# Mutating a nanobody against HemS

The target is the hemin transport protein HemS from Enterobacterales.

Target sequence: MAVSRRSAPSATIWPTGVDNGALAQLLNAAQQAQNEIMIFVSNRGCVQIFTGQIERLLPQNGWLNVFNRRFTLHLIADAIAESWITRKPTKDGIVTSLELFAADGTQIAQLYGQRSEGQPEQTLWREQIAALQTRGIAA

Starting nanobody: DVQLQASGGGSVQAGGSLRLSCVASQNIDDFVMIGWYRQVPGSQRERVALIFRKAIDYAGSVEGRFTISRDNAKNSIYLQMNNLKPEDSAVYYCRAVLGDSYWGQGTQVTVSS

The two are predicted to dock like this:
């Protein structure tokens, strides 16, 4: 049984809903800034991980496409039904991700700024995440 | 369509306890997020306790006093509310997210001093 509890009443870390345009915005910001990011695409049986800069980003015909020399991602923009920022405390500080889900709750992808264990999260990644438009609580 | 039925609200004196229940029309494991929010008139709804994937998160104001739990066999989540204070008085709503966001009808909690 996992319980996320703190002994002192400080800032509580919880998932934050963001607009479903967040992925396009974040990839564009990372492409322009050329910071390294990580993209995880997984299913029941495997996890595929990209680490690197975004070389070319092309939204076209409802697809969001990443074209790198040795990595291609094609993502249907309208398949994203929910987008969330998560913040996880670690021994290296807070680690922040963008997580994307389809309408049936299946995870489409997770994104992080590149970092190695023992190092804090990139300041630039945190700024890029902070620029995303938060979603209000739907009635 | 997901339907959520909240119950268990009521009136108690400060220091008392209540247990809220939320029954979902489908398996709790289907939801990306499920949990409790609360609202006093004139304010926006505020997070109380959430289950996101497998992590549990509490608002600081209730941490240590409230416990969220689940019973998958009954498609239910619960909020055990101990050491209640007058400022906990609100309508409590359960919320589930699966593609869309779904809300229960709410259950009133009133804590008198």
């Amino acid at each position: 049984m996992a319980v996320s509890r703190r002994s002192a009443p400080s800032a509580t870390i919880w998932p934050t809903g963001v607009d479903n345009g967040a992925l396009a915005q974040l990839l564009n910001a990372a492409q322009q800034a050329q910071n390294e990011i990580m993209i995880f695409v997984s299913n029941r049986g495997c996890v595929q991980i990209f680490t690197g800069q975004i070389e070319r980003l092309l939204p076209q015909n409802g697809w969001l496409n990443v074209f790198n020399r040795r990595f291609t991602l094609h993502l249907i923009a309208d398949a994203i039904a929910e987008s969330w920022i998560t913040r996880k405390p670690t021994k290296d500080g807070i680690v922040t991700s963008l997580e994307l889900f389809a309408a049936d709750g299946t995870q489409i992808a997770q994104l992080y700024g590149q970092r190695s264990e023992g190092q804090p999260e990139q300041t630039l990644w945190r700024e890029q995440i902070a620029a995303l438009q938060t979603r209000g609580i739907a009635a | 369509d997901v339907q959520l039925q909240a119950s268990g609200g009521g009136s108690v004196q400060a220091g008392g306890s209540l247990r809220l229940s939320c029954v979902a029309s489908q398996n709790i494991d289907d939801f990306v997020m499920i949990g409790w929010y609360r609202q006093v008139p004139g304010s926006q709804r505020e997070r109380v306790a959430l289950i996101f994937r497998k992590a549990i998160d509490y608002a600081g104001s209730v941490e240590g006093r409230f416990t969220i739990s689940r019973d998958n066999a009954k498609n239910s989540i619960y909020l055990q509310m101990n050491n209640l204070k007058p400022e906990d008085s609100a309508v409590y709503y359960c919320r589930a997210v699966l593609g869309d966001s779904y809300w229960g009808q709410g259950t009133q909690v009133t804590v008198s001093s």

Every structure and binding effect described here is computed rather than measured.

## Round 1: p.Phe52Arg

What happens when the binder's Phe52, in CDR2 (numbered sequentially along the chain), becomes arginine?

Prediction: The variant underperforms the starting design in silico by a wide margin. Phe52 rests against target Pro15, Trp84, Thr86 and Phe101, whereas the arginine variant cannot be placed reliably. This largely nonpolar patch probably suits a ring better than a flexible, charged side chain.

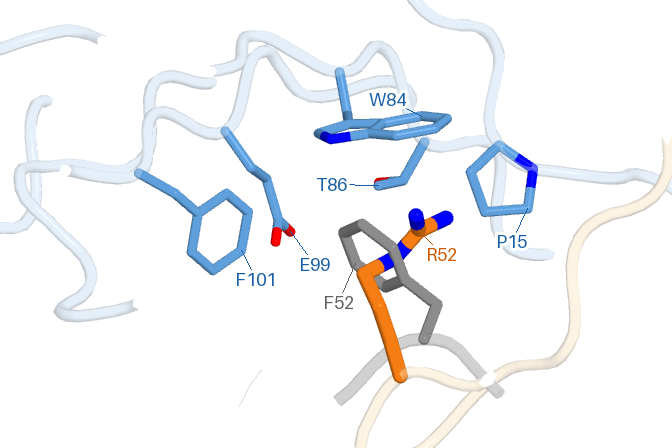
p.Phe52Arg beside target Pro15, Trp84 and Phe101, with the old side chain gray, the new one orange and target residues blue. Throughout, dashed lines are the polar contacts of just the one model drawn; some don't hold up in repeat predictions, and the text doesn't count them.

## Round 2: p.Phe52Leu/p.Asp57Glu

How does CDR2 fare with leucine at 52 and glutamate at 57?

Prediction: The calculation disfavors the pair. The contacts of Phe52, and that of binder Asp57 with target Trp14, give way to an uncertain binding mode. Leucine is hydrophobic but lacks a flat aromatic face, which may matter, although the longer acid could also contribute.

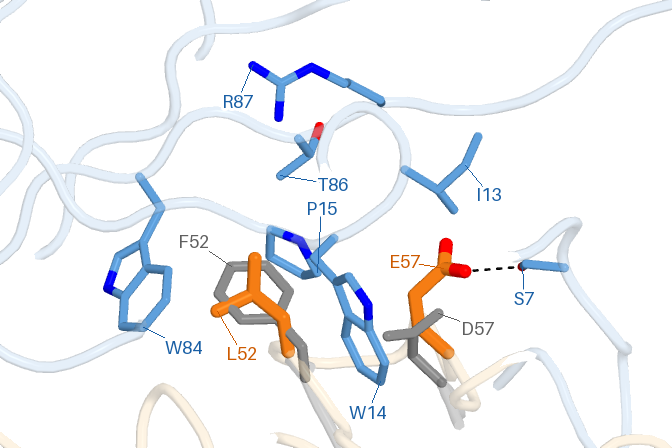
p.Phe52Leu/p.Asp57Glu near target Trp14, Pro15, Trp84 and Thr86.

## Round 3: p.Met33Leu/p.Leu98Asp

What if Met33 in CDR1 becomes leucine and Leu98 in CDR3 becomes aspartate?

Prediction: Predicted affinity falls steeply. In the incumbent, still the starting design, Met33 grazes target Trp84 and Leu98 lies against target Asp104. The variant has no dependable placement. Repulsion between the two aspartates is plausible, but the mutations are not tested separately.

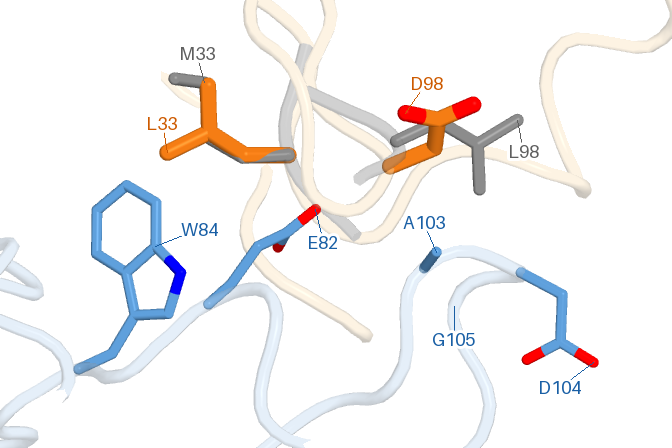
p.Met33Leu/p.Leu98Asp overlaid on the incumbent's pose, near target Trp84 and Asp104.

## Round 4: p.Asp57Asn/p.Val97Tyr

What follows from asparagine at 57 in CDR2 and tyrosine at 97 in CDR3?

Prediction: The pair is predicted to weaken binding. Binder Asp57 meets target Trp14, and binder Val97 sits against target Glu82 and Trp84, but neither replacement can be located with confidence. Asparagine removes a charge with little change in shape, while tyrosine may be too large for valine's place.

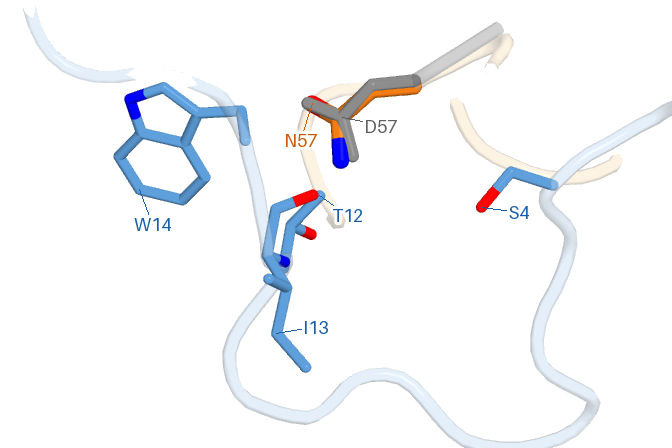
p.Asp57Asn overlaid on the incumbent's pose, near target Ile13 and Trp14.

## Round 5: p.Gly99Leu/p.Asp100Ala

How does CDR3 respond to leucine at 99 and alanine at 100?

Prediction: The modelled interface deteriorates badly. Binder Gly99 only brushes target Ala81, Glu82 and Ala103, and binder Asp100 skims the same glutamate, yet the variant finds no convincing fit. Such light contacts explain little; the loop may need glycine's small size or backbone freedom.

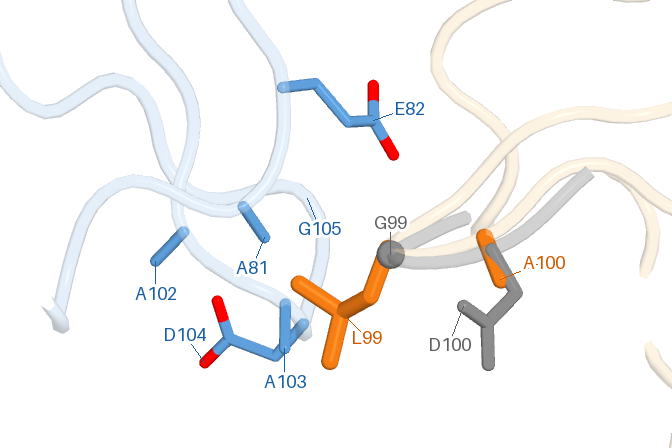
p.Gly99Leu/p.Asp100Ala overlaid on the incumbent's pose, near target Ala81, Glu82 and Ala103.

## Round 6: p.Val32Ile/p.Leu98Gly

What comes of enlarging Val32 in CDR1 to isoleucine while reducing Leu98 to glycine?

Prediction: The variant underperforms in silico. Val32 leans on target Phe101 and Leu98 on target Asp104, and the arrangement after mutation is uncertain. Glycine removes a packing side chain and may loosen CDR3, though isoleucine could share the blame.

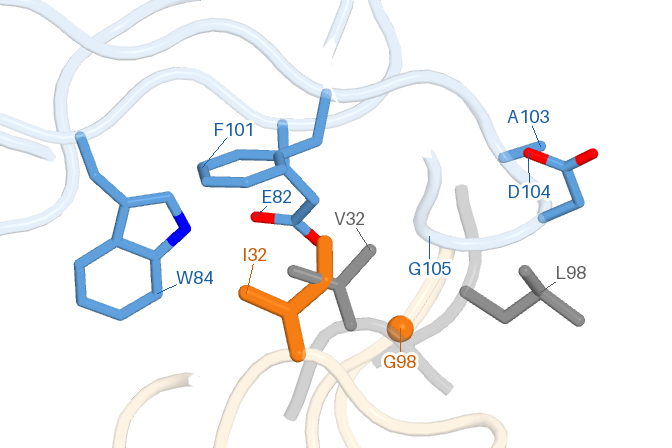
p.Val32Ile/p.Leu98Gly near target Trp84, Phe101 and Asp104.

## Round 7: p.Phe52Tyr/p.Ala59Asp

What do tyrosine at 52 and aspartate at 59 do in CDR2?

Prediction: Predicted affinity rises sharply, and this variant becomes the incumbent. Tyr52 keeps the ring contacts with target Pro15, Trp84, Thr86 and Phe101 and adds a hydrogen bond to target Glu99. Asp59 grazes target Trp14, where alanine had no lasting contact. Tyrosine's hydroxyl, pairing with an acid beside the nonpolar patch, is the likelier source of the gain, but the mutations arrive together.

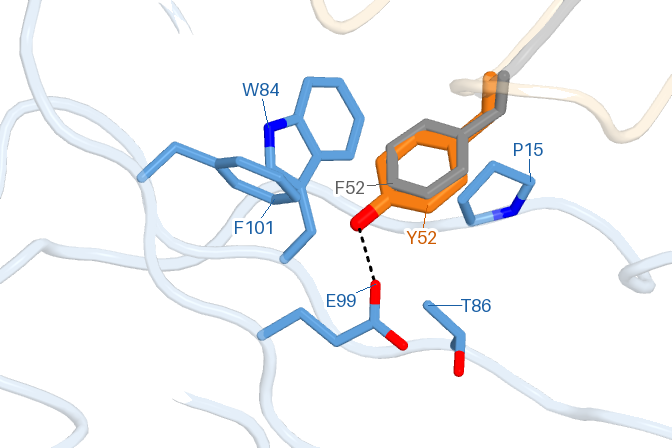
p.Phe52Tyr among target Pro15, Trp84, Thr86, Glu99 and Phe101.

## Round 8: p.Gly99Lys

What if Gly99 in CDR3 alone becomes lysine?

Prediction: Lysine is strongly disfavored by the calculation. In the new incumbent, the Gly99 backbone hydrogen-bonds to target Glu82; with lysine, no reliable complex emerges. A positive charge might seem suited to that acid, but a large side chain probably crowds or reshapes the loop.

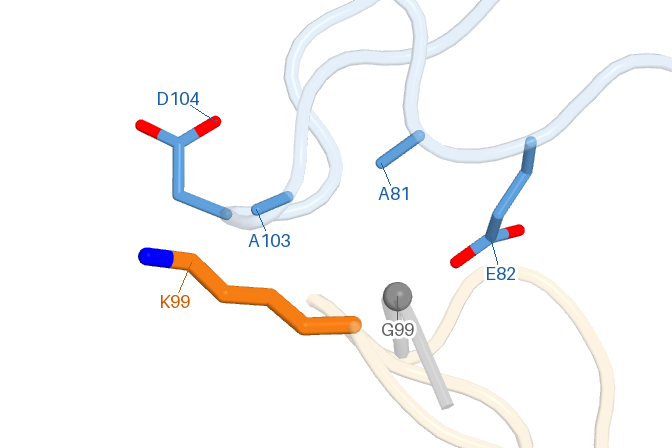
p.Gly99Lys overlaid on the incumbent's pose, near target Glu82 and Asp104.

## Round 9: p.Tyr52Gln/p.Ser101Arg

How does glutamine at 52 combine with arginine at 101 in CDR3?

Prediction: The combination is predicted to weaken binding greatly. Tyr52 supplies ring packing and the bond to target Glu99, binder Ser101 has no persistent contact, and the variant's position is unresolved. Glutamine can donate hydrogen bonds but probably cannot replace the ring. Arginine's share is unknown.

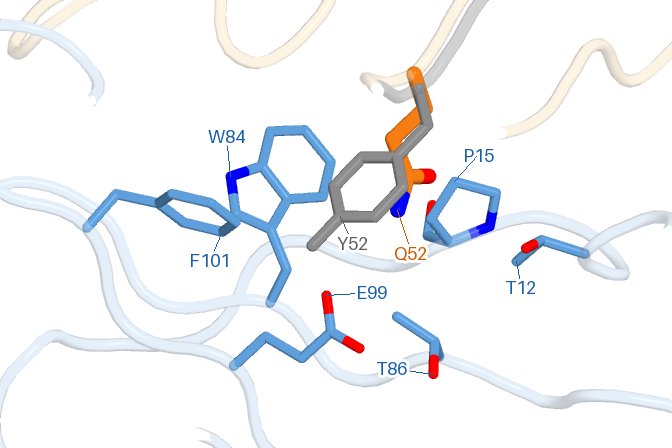
p.Tyr52Gln overlaid on the incumbent's pose, near target Trp84, Glu99 and Phe101.

## Round 10: p.Leu98Met

What is the effect of methionine in place of Leu98 in CDR3?

Prediction: There is a large fall in predicted affinity. Leucine rests on target Asp104, while the methionine variant has no trustworthy placement. Both are hydrophobic, so leucine's branched shape may matter, but this contact does not explain so large a loss.

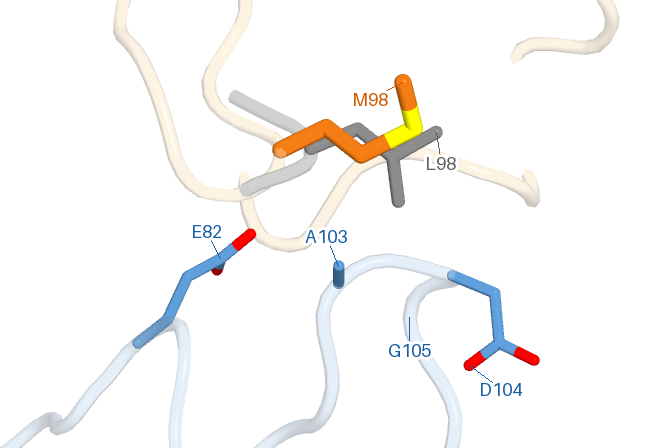
p.Leu98Met overlaid on the incumbent's pose, near target Glu82 and Asp104.

## Round 11: p.Asp59Phe

How does phenylalanine fare in place of Asp59 in CDR2?

Prediction: It underperforms heavily in silico. Aspartate makes only glancing contact with target Trp14, and phenylalanine leaves the binding mode in doubt. The contacts offer no clear cause, though a nearby tryptophan evidently does not guarantee useful ring stacking.

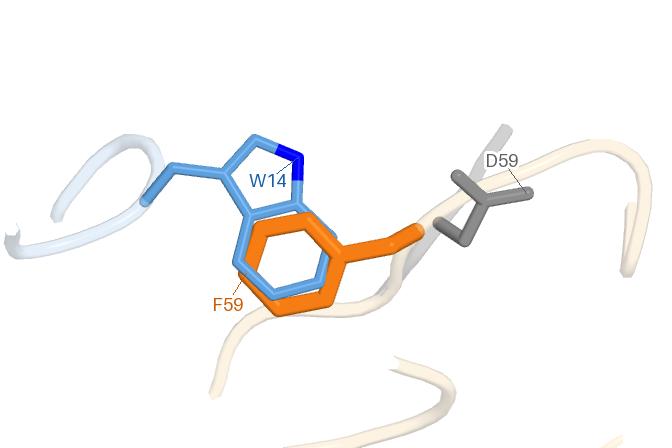
p.Asp59Phe overlaid on the incumbent's pose, beside target Trp14.

## Round 12: p.Val32Ile/p.Tyr52Phe

What happens when binder Val32 becomes isoleucine and Tyr52 returns to phenylalanine?

Prediction: The modelled interface deteriorates markedly. Phe52 keeps the ring contacts but loses the hydrogen bond to target Glu99. Ile32 still meets target Glu82 and Phe101, while exchanging target Trp84 for Gly105. Because binder Asp59 remains, the result supports a role for the hydroxyl, although isoleucine may also be costly.

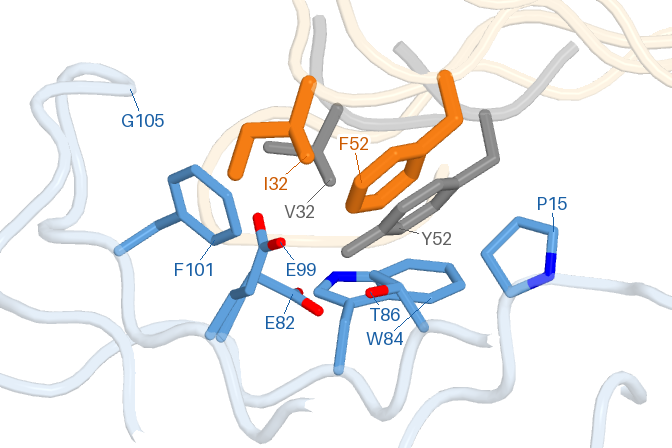
p.Val32Ile/p.Tyr52Phe near target Trp84, Glu99, Phe101 and Gly105.

## Round 13: p.Asp57Val

What does valine do in place of Asp57 in CDR2?

Prediction: It outperforms the incumbent in silico and is carried forward. Aspartate contacts target Ile13 and Trp14, valine only Trp14. Elsewhere, binder Arg47 loses its hydrogen bond to the backbone of target Pro15, and binder Trp103 leaves target Ile137. The gain comes despite these losses, perhaps because a small nonpolar group suits tryptophan and avoids the cost of stripping water from a charge.

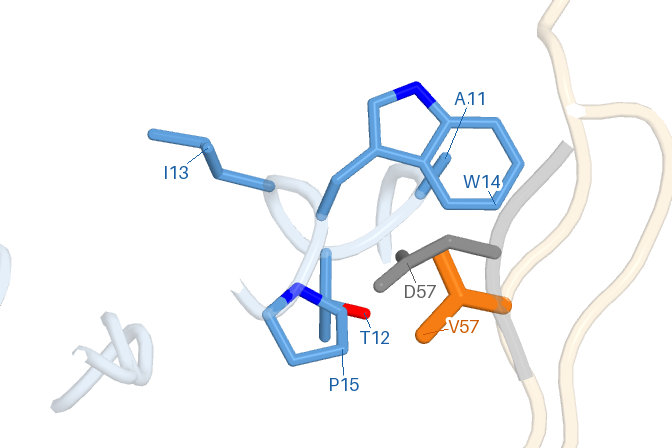
p.Asp57Val beside target Ile13, Trp14 and Pro15.

## Round 14: p.Leu50Lys/p.Val57Ile

What if CDR2 takes lysine at 50 and isoleucine at 57?

Prediction: The calculation strongly disfavors this pair. Leu50 and Val57 both lie against target Trp14, and their replacements yield no credible arrangement. A charge on this hydrophobic surface is the likelier problem, though isoleucine's extra bulk cannot be excluded.

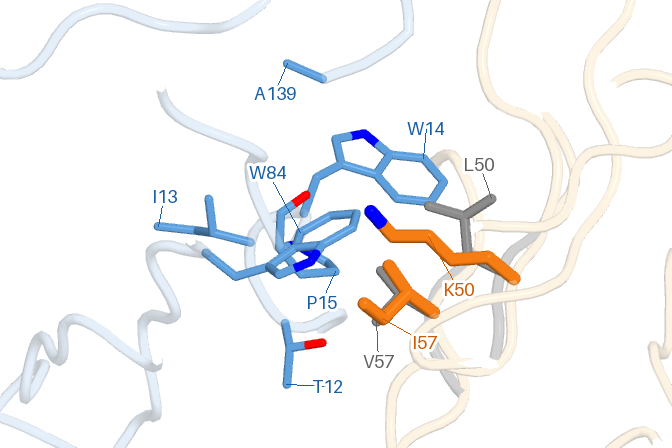
p.Leu50Lys/p.Val57Ile overlaid on the incumbent's pose, near target Trp14 and Pro15.

## Round 15: p.Tyr52Leu

How does leucine alone compare with the binder's Tyr52?

Prediction: Predicted affinity falls a long way. Leu52 still reaches target Pro15 and Trp84 but loses Thr86, Phe101 and Glu99, hydrogen bond included. A new contact between binder Val57 and target Pro15 does not compensate. Leucine appears too short to span the patch and has no hydroxyl for the acid.

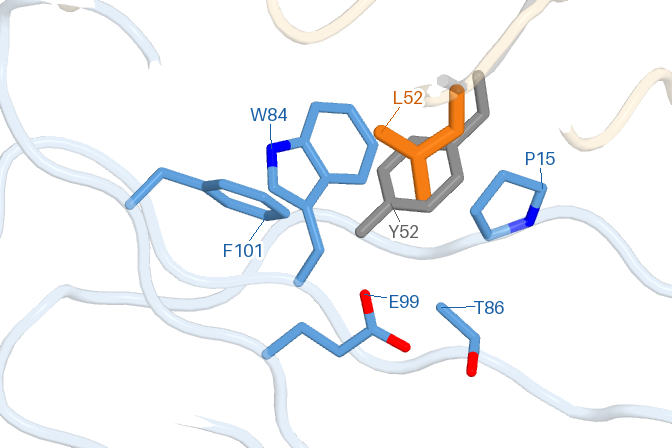
p.Tyr52Leu among target Pro15, Trp84, Thr86, Glu99 and Phe101.

## Round 16: p.Tyr58Gly/p.Val97Thr

What results from glycine at 58 in CDR2 and threonine at 97 in CDR3?

Prediction: The modelled interface improves, and both mutations join the incumbent. Threonine, similar in size to valine, stays against target Trp84 and turns a packing contact with target Glu82 into a hydrogen bond. Position 58 only skims target Trp14 before and after.

Binder Arg47 regains its bond to the backbone of target Pro15, and binder Leu50 and Val57 settle against that proline, while binder Asp59 loses its packing with target Trp14. The new hydroxyl and a readjusted CDR2 may both contribute.

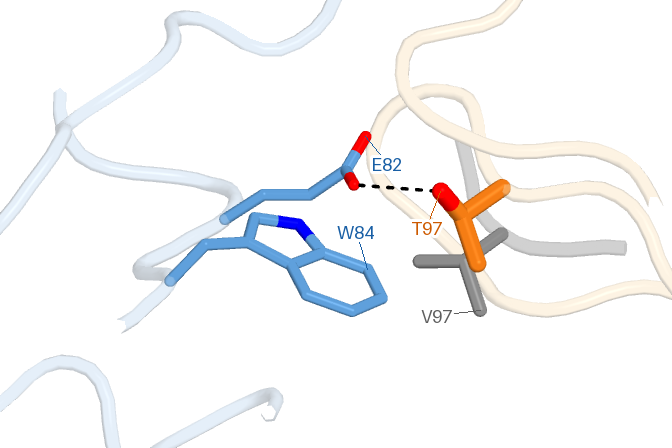
p.Val97Thr beside target Glu82 and Trp84.

## Round 17: p.Thr97Ile/p.Gly99Tyr

How does CDR3 fare with isoleucine at 97 and tyrosine at 99?

Prediction: Binding is predicted to weaken severely. Thr97 and the Gly99 backbone both hydrogen-bond to target Glu82, whereas the variant has no well-defined fit. Isoleucine lacks the hydroxyl and tyrosine adds bulk in glycine's place, so either could be responsible.

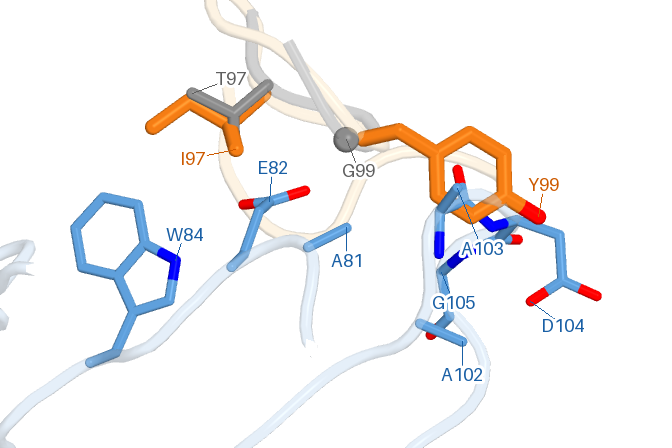
p.Thr97Ile/p.Gly99Tyr overlaid on the incumbent's pose, near target Glu82, Trp84 and Ala103.

## Round 18: p.Leu50Gly

What happens when Leu50 in CDR2 is cut back to glycine?

Prediction: Predicted affinity is essentially unchanged, and the incumbent stays. Leucine's packing with target Trp14 and Pro15 dwindles to a light touch on Trp14. Binder Arg47 loses its bond to target Pro15, and binder Thr97 its contact with target Trp84. Neighbours may compensate: binder Met33 now meets target Trp14 and Pro15, and binder Tyr37 also reaches that tryptophan.

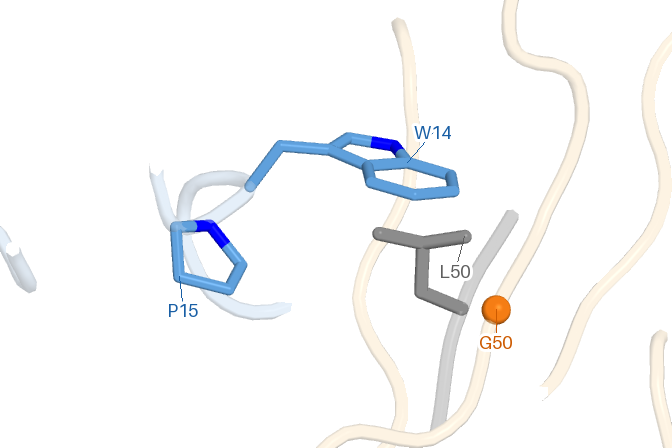
p.Leu50Gly beside target Trp14 and Pro15.

## The final design

The overall best is the round 16 design, which far outperforms the start in silico and has a confidently modelled interface. It carries p.Phe52Tyr/p.Asp57Val/p.Tyr58Gly/p.Ala59Asp/p.Val97Thr.

Final sequence: DVQLQASGGGSVQAGGSLRLSCVASQNIDDFVMIGWYRQVPGSQRERVALIYRKAIVGDGSVEGRFTISRDNAKNSIYLQMNNLKPEDSAVYYCRATLGDSYWGQGTQVTVSS

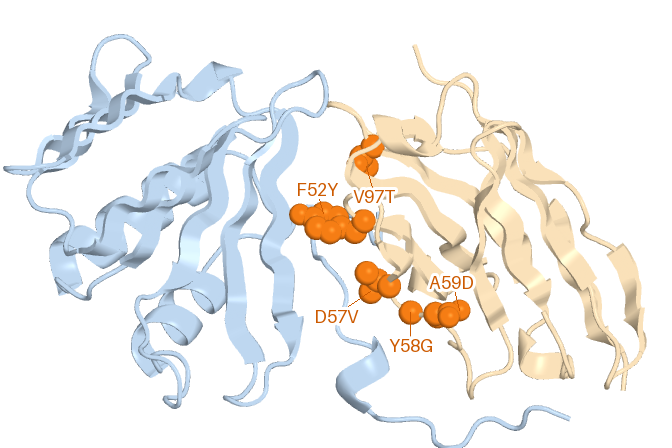
The final complex, with the target pale blue, the binder pale orange and side chains that differ from the start as orange spheres.

## What does HemS want from a binder?

The predictions most clearly favor tyrosine at binder position 52, its ring covering target Pro15, Trp84, Thr86 and Phe101 and its hydroxyl available to Glu99. Next to it, binder Arg53, never varied, forms a salt bridge with target Glu99 and a hydrogen bond to target Gln107.

In CDR3, they favor Thr97, Leu98 and Gly99, which all hydrogen-bond to target Glu82, the latter two through their backbones. Around target Trp14 and Pro15, they favor nonpolar valine over aspartate at binder position 57, while position 50 accepts leucine or glycine.

They disfavor nonaromatic residues at binder position 52, large side chains at 99, methionine at 98 and phenylalanine at 59. Isoleucine at 32, lysine at 50, larger residues at 97 and aspartate or glycine at 98 also look worth avoiding, though that evidence comes only from paired mutations.